# Tuning a minibinder against a PTS EIIA domain

The target is the PTS EIIA type-2 domain of the multiphosphoryl transfer protein from *Haemophilus influenzae*.

Target sequence: LELSESNIHLNANAIDKQQAIEMAVSALVQAGNVENGYLQGMLARELQTSTFLGNGIAIPHGTLDTRLMVKKTGVQVFQFPQGIEWGEGNIAYVVIGIAARSDEHLSLLRQLTHVLSDEDTAAKLAKITDVAEFCAILMGE

Starting binder: MTEEERKLLRIARELAKDIAKTFDELIESTDGEKSRKLERKLRVMLAIHGDMVHFITAVMEENRRKQ

The predicted pose of the binder on its target:
Amino acid sequence: LELSESNIHLNANAIDKQQAIEMAVSALVQAGNVENGYLQGMLARELQTSTFLGNGIAIPHGTLDTRLMVKKTGVQVFQFPQGIEWGEGNIAYVVIGIAARSDEHLSLLRQLTHVLSDEDTAAKLAKITDVAEFCAILMGE
Amino acid sequence: MTEEERKLLRIARELAKDIAKTFDELIESTDGEKSRKLERKLRVMLAIHGDMVHFITAVMEENRRKQ
Repeated sequence: LELSESNIHLNANAIDKQQAIEMAVSALVQAGNVENGYLQGMLARELQTSTFLGNGIAIPHGTLDTRLMVKKTGVQVFQFPQGIEWGEGNIAYVVIGIAARSDEHLSLLRQLTHVLSDEDTAAKLAKITDVAEFCAILMGE
Repeated sequence: MTEEERKLLRIARELAKDIAKTFDELIESTDGEKSRKLERKLRVMLAIHGDMVHFITAVMEENRRKQ
């Protein structure tokens, strides 16, 4: 996983889940992780089952069909302090847009599991204002 | 089964081991606050594992169609 401060967008704002996903895909395109058109894959994947994990975190990503649009594995992380409705009363404060080739997709998810499953750590991520600290915590220090 | 599929299954299995350990911690917990935190941790781990399984079954299905 390649994660740097340029992949982390603190204090962001979006009006809803769709806009948050659009922002994540735009950042993935700009960073060279995905081709244009990846947006439809991420939206389609979200319709299959919600990517909300709990602890105020969502991990939107594409369908299997759109993995061929992935040029380079990476993530774009957005912090929405006001919260984004992610369905069924769930509120996401951290949205991690994921683009990964199949052989790296599950490794990335497992790597993030240890950080994201700790509710105290997740709460910190929702409120941190220091990009370097955010990055260090997400990488598991 | 392809090597890609085996690699993906191994990753999911390793998370399953982590999940089993978390179940053990919850089963043995006698503190209400600790139990609540472990339950939340478990829910997140299960959500991620479910996403992994969803991806793996899609890969396996695609590979069968290519035969």

All structures and binding effects here are computed, not measured, and may be mistaken.

## Along the binder's second helix

What happens with V44→M, where the binder's valine rests against target L53, G54 and S117? The predicted effect is negative. Methionine also reaches target T113 and L116, but binder K37 loses its salt bridge to target D120. The longer side chain may nudge the helix out of place.

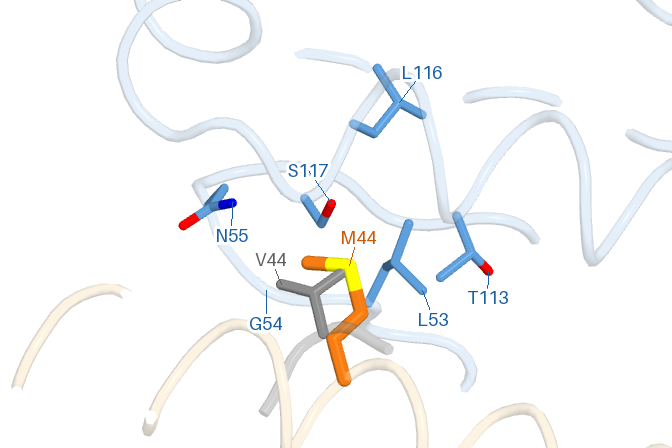
V44→M near target L53, T113 and S117, with the old side chain gray, the new one orange and target residues blue. Throughout, dashed lines are the polar contacts of just the one model drawn; a bond that most other predictions lack is treated as absent in the text.

How about H54→A with T57→N, where the histidine grazes target Q48 and the threonine has no steady partner? The design ranks about level, so the start remains the incumbent, the best design so far. Neither new residue holds a target contact, which probably explains the indifference.

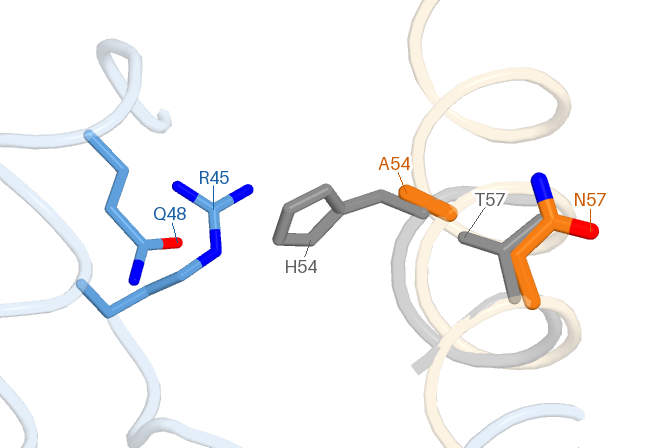
H54→A and T57→N, with target R45 and Q48.

What comes of K37→A, V44→F, F55→W and V59→W together? On the target, the lysine pairs with D120, the first valine meets L53, and the other two residues share L64. The modelled interaction gets weaker. The new rings reach further, including binder F44 to target N55 and I57, while the salt bridge disappears. Crowding or the lost charge could be responsible.

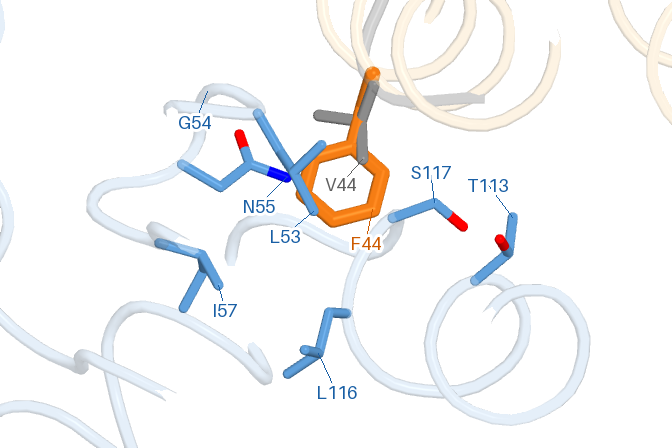
V44→F among target L53, N55, I57 and L116.

How do K7→N and V59→D fare, replacing a first-helix lysine that brushes target D103 and a valine against target L64? This round ranks lower. Binder D59 forms a salt bridge with target R67 as binder E62 loses its own, so the design may merely trade charge pairs while giving up a nonpolar side chain.

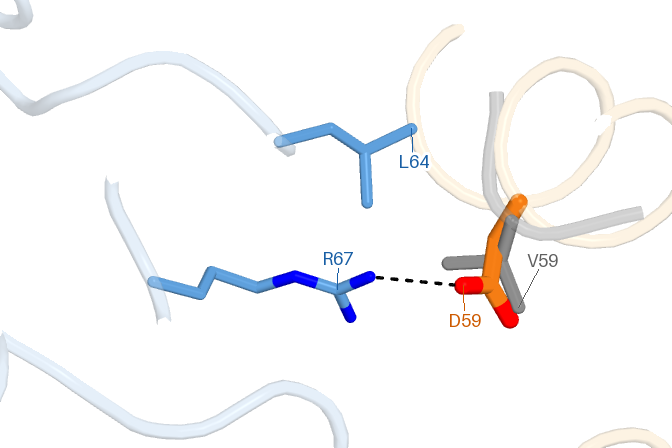
V59→D beside target L64 and R67.

What about V44→I, M45→H, I48→N and V59→M, whose original residues together cover target L53, L109, T113 and L64? The result is a far poorer predicted binder, with no reliable placement on the target. Polar groups at binder positions 45 and 48 plausibly spoil a hydrophobic patch, though no mutation is tested alone.

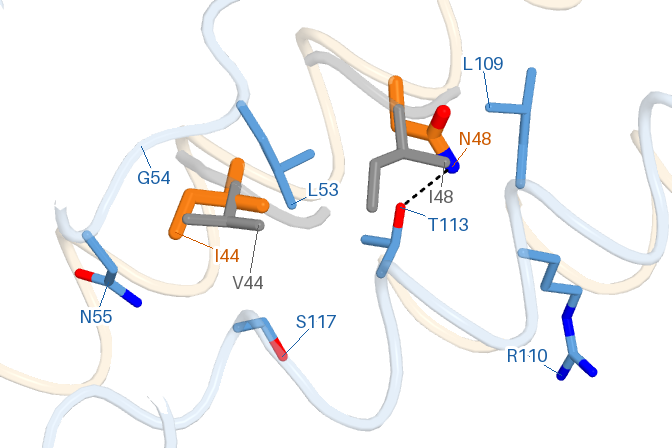
V44→I and I48→N, with target L53, L109 and T113.

## Around target L106 and R45

Does I11→Y matter, on the first helix where isoleucine lies against target L106, S107 and R110? The predicted effect is neutral. Tyrosine keeps target L106 and S107 but leaves R110, suggesting room for a ring without any reward for it.

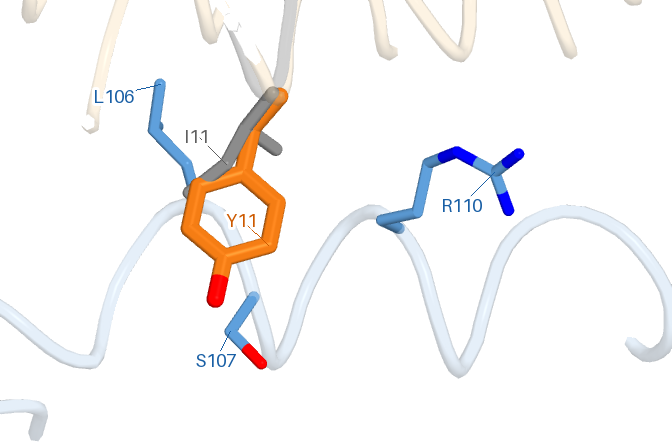
I11→Y near target L106, S107 and R110.

What does an added hydroxyl do in F55→Y, where phenylalanine touches target L64, S102, H105 and L106? The modelled interaction gets stronger, and this design becomes the incumbent. Tyrosine keeps those neighbors except S102. A more polar tip may suit this partly polar site, but no new contact explains the gain.

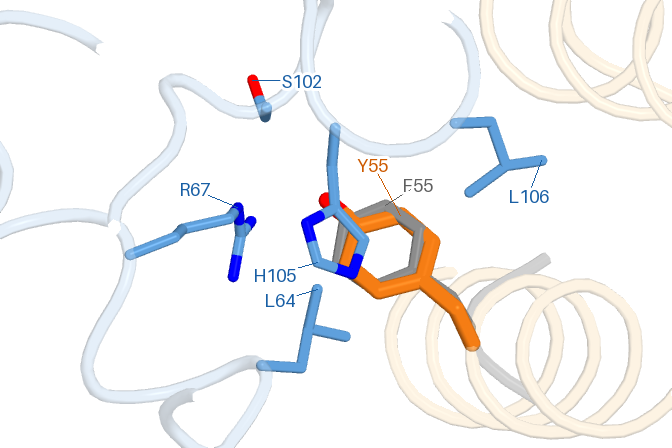
F55→Y among target L64, S102, H105 and L106.

Where do H54→M, Y55→L, A58→D and M60→F lead? The histidine hydrogen-bonds to target Q48, the tyrosine and alanine share target L64, and the methionine has no lasting contact. The ranking hardly moves, and the incumbent stays. Binder M54 lies against target R45 and Q48, while binder L55 leaves target L64 and meets S102. Gains and losses may cancel.

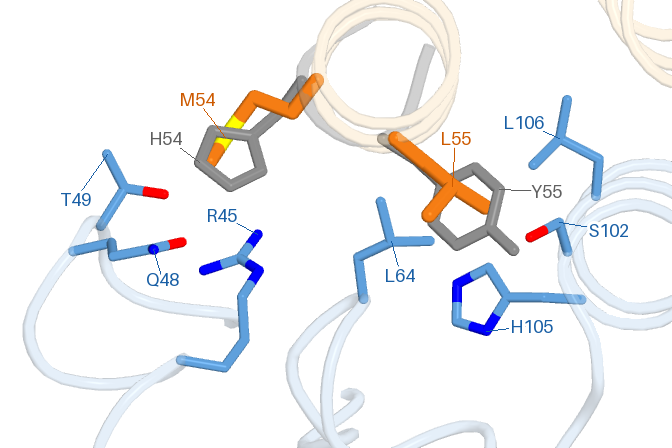
Y55→L and H54→M, with target R45, Q48, H105 and L106.

What follows from D51→N with Y55→T? The aspartate has a salt bridge to target R45 and a hydrogen bond to H61; the tyrosine covers target L64, H105 and L106. The pair is computed to be favorable, and both mutations carry forward. Binder N51 hydrogen-bonds to target R45 and touches I59, threonine keeps target L106, and binder K7 gains a salt bridge to target D103. A neutral amide may be cheaper to bury than a charge, though the credit cannot be divided.

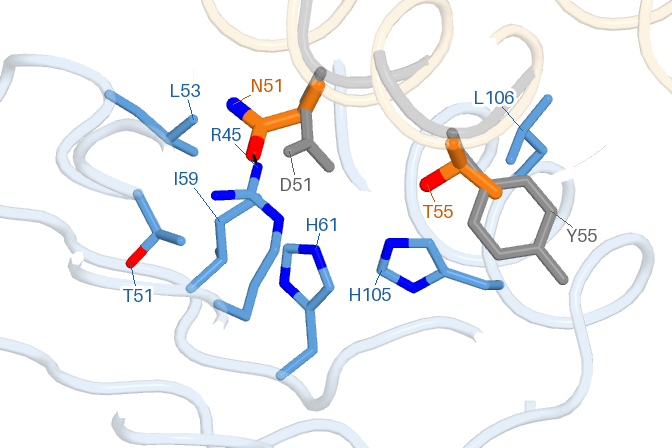
D51→N and Y55→T near target R45, I59, H61 and L106.

What is the effect of E3→A and H54→M, given that the glutamate has no steady contact and the histidine touches target R45 and hydrogen-bonds to Q48? The design ranks slightly lower. Methionine rests on target R45 and T49, and the missing hydrogen bond may account for the small cost.

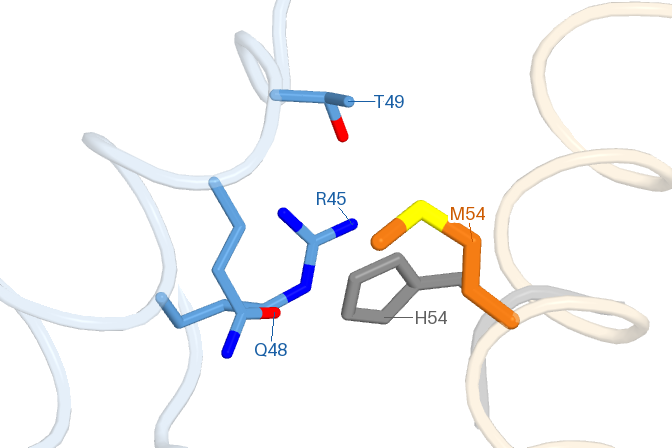
H54→M beside target R45, Q48 and T49.

## The charged rim and the center

Do L8→M and R40→Q make a difference, with the leucine against target S102, D103 and L106 and the arginine paired with target E119? The modelled interaction is essentially unchanged, so the incumbent stands. Methionine keeps the same neighbors and glutamine hydrogen-bonds to target N55. Binder R36 takes over the salt bridge, perhaps compensating.

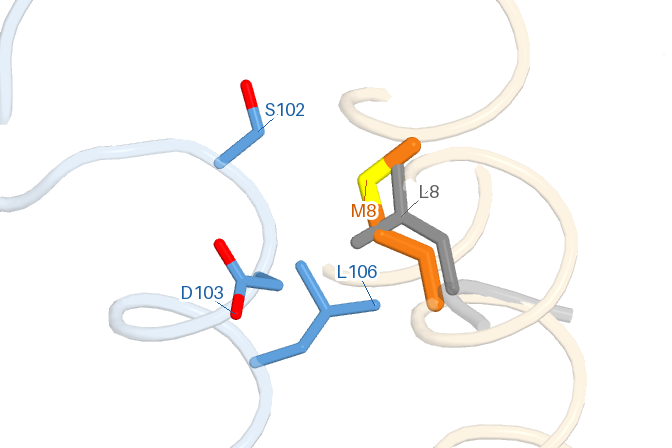
L8→M against target S102, D103 and L106.

How does the binder take E4→S, E14→R, R40→D and V59→Q, at positions facing target S102, R110, E119 and L64 respectively? The predicted effect is negative. Although binder Q59 hydrogen-bonds to target R67 and S102, the new arginine sits by target R110 and the new aspartate by target E119. Repulsion between like charges is a likely contributor.

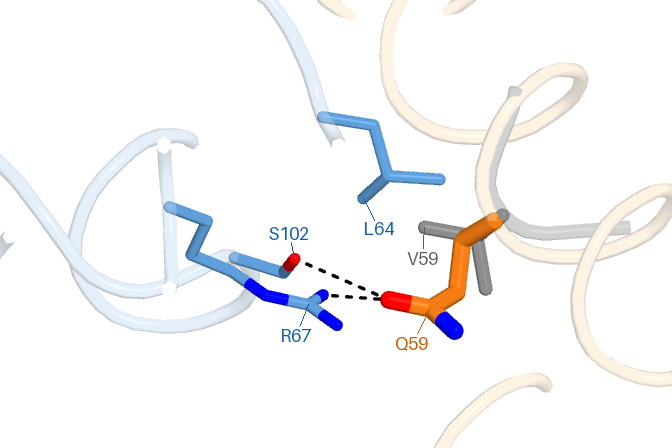
V59→Q near target L64, R67 and S102.

What happens with I11→W, N51→W, M52→W and H54→T? The isoleucine and methionine share target L106, while the asparagine and histidine hydrogen-bond to target R45 and Q48 respectively. This round ranks far lower, and no dependable bound arrangement emerges. Three tryptophans probably overfill the interface, though none can be singled out.

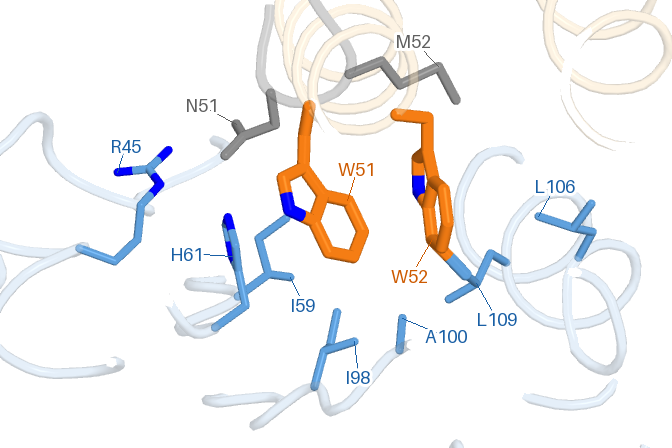
N51→W and M52→W, with target R45, I59, L106 and L109.

What if L8→M and R40→Q return alongside R43→S and A58→E? The first two positions face target L106 and E119; binder R43 skims target L53, and the alanine touches target L64. This is a better predicted binder, and all four mutations enter the incumbent. Binder Q40 again bonds to target N55, the glutamate stays on target L64, and binder N51 shifts its hydrogen bond from target R45 to H105. Because the first pair was neutral alone, the gain seems to need one or both additions.

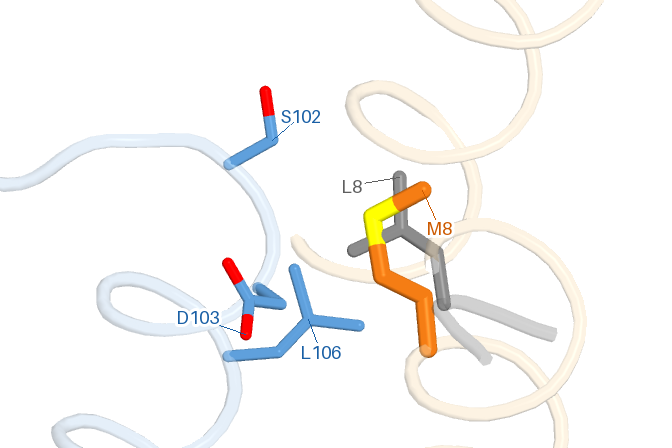
L8→M with target S102, D103 and L106.

Does length matter in N51→Q, where asparagine bonds to target H105 and touches L109? The predicted effect is negligible, and asparagine stays. Glutamine instead hydrogen-bonds to target R45 and the backbone of S50 and touches I59, so either amide seems able to find partners here.

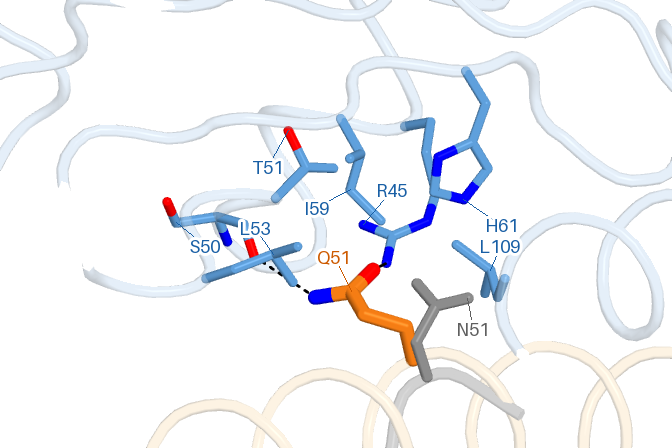
N51→Q among target R45, S50, I59 and L109.

And M45→Q with T55→Q, where methionine rests on target T113 and threonine on target S102 and L106? The combination is computed to be unfavorable. Binder Q55 gains hydrogen bonds to target H61 and H105, but binder Q45 only grazes target T113 and S117. Lost packing may outweigh the new bonds, or the longer residue at 55 may carry its own cost.

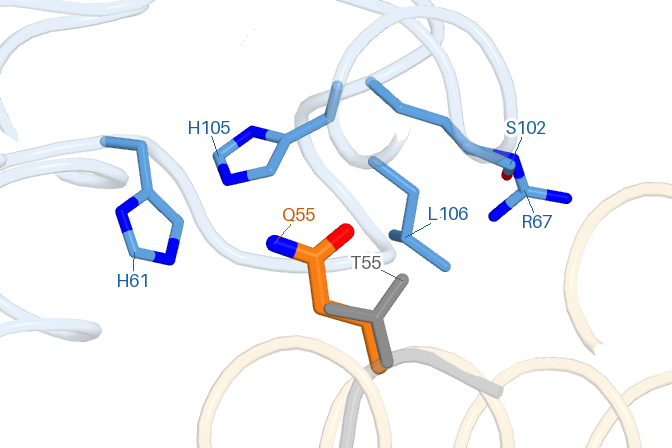
T55→Q near target H61, H105 and L106.

What do R36→H and K41→H do, in place of a salt bridge to target E119 and a contact with target S117? The modelled interaction weakens. Binder H41 hydrogen-bonds to target S117, but binder H36 hardly reaches target E119, and binder Q40 lets go of target N55. Histidine, shorter and mostly uncharged, is probably a poor stand-in at this acidic edge.

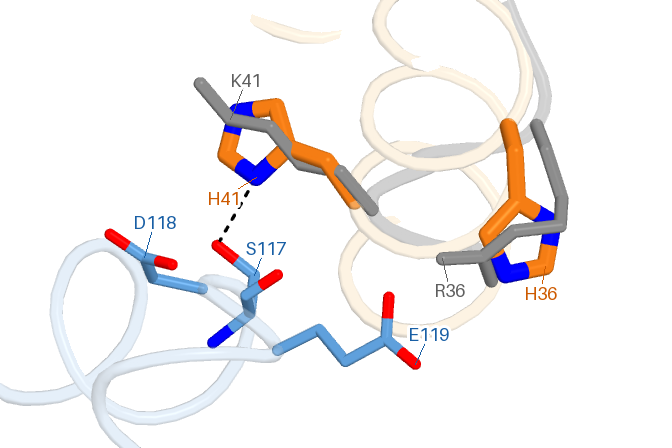
K41→H and R36→H beside target S117, D118 and E119.

How does E58→V compare, where the glutamate lies against target L64? It ranks lower. Valine touches the same leucine, while farther off binder K7 loses its salt bridge to target D103. Local contacts do not explain the result, although valine's weaker preference for helices might contribute.

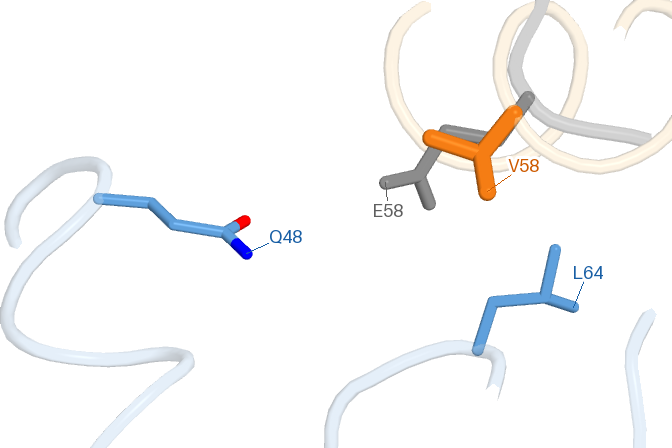
E58→V with target Q48 and L64.

What about M52→D, where methionine spans target L106, L109 and R110? The predicted effect is negative. Aspartate retains only target L106 and forms no salt bridge with R110. A short, charged side chain likely fills this hydrophobic site poorly and is costly to strip of water.

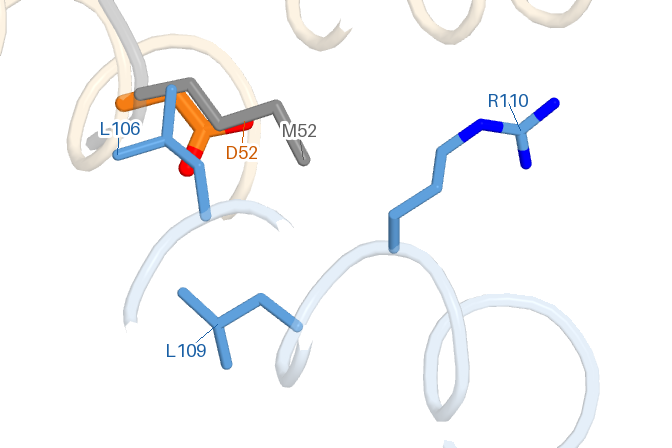
M52→D near target L106, L109 and R110.

## The whole interface

The best design carries L8→M, R40→Q, R43→S, D51→N, F55→T and A58→E, and is a far better predicted binder than the start.

Final sequence: MTEEERKMLRIARELAKDIAKTFDELIESTDGEKSRKLEQKLSVMLAIHGNMVHTITEVMEENRRKQ

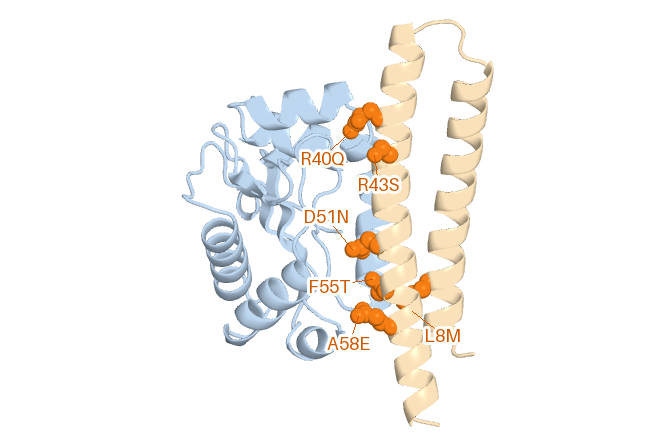
The final complex, with the target pale blue, the binder pale orange and side chains that differ from the start as orange spheres.

The predictions favor a nonpolar core of moderate size. Binder V44, M45, I48 and M52 cover target L53, L106, L109 and T113, supported by leucine or methionine at binder position 8 and by I11 and L15 on the first helix. Beside that core, they favor a neutral amide at binder position 51 together with threonine at 55, and glutamate over valine at 58.

At the rim, the modelled preference is for complementary charge: binder K7, D18, R36 and K37 pair with target D103, R110, E119 and D120 respectively, while binder Q40 hydrogen-bonds to target N55.

The predictions disfavor extra bulk at binder position 44 and aspartate at 52. From combined mutations, they also argue against polar residues at 45 and 48, clustered tryptophans, and like charges facing target R110 or E119. Several lower-ranking designs gain hydrogen bonds or salt bridges, so each new contact needs weighing against what it displaces.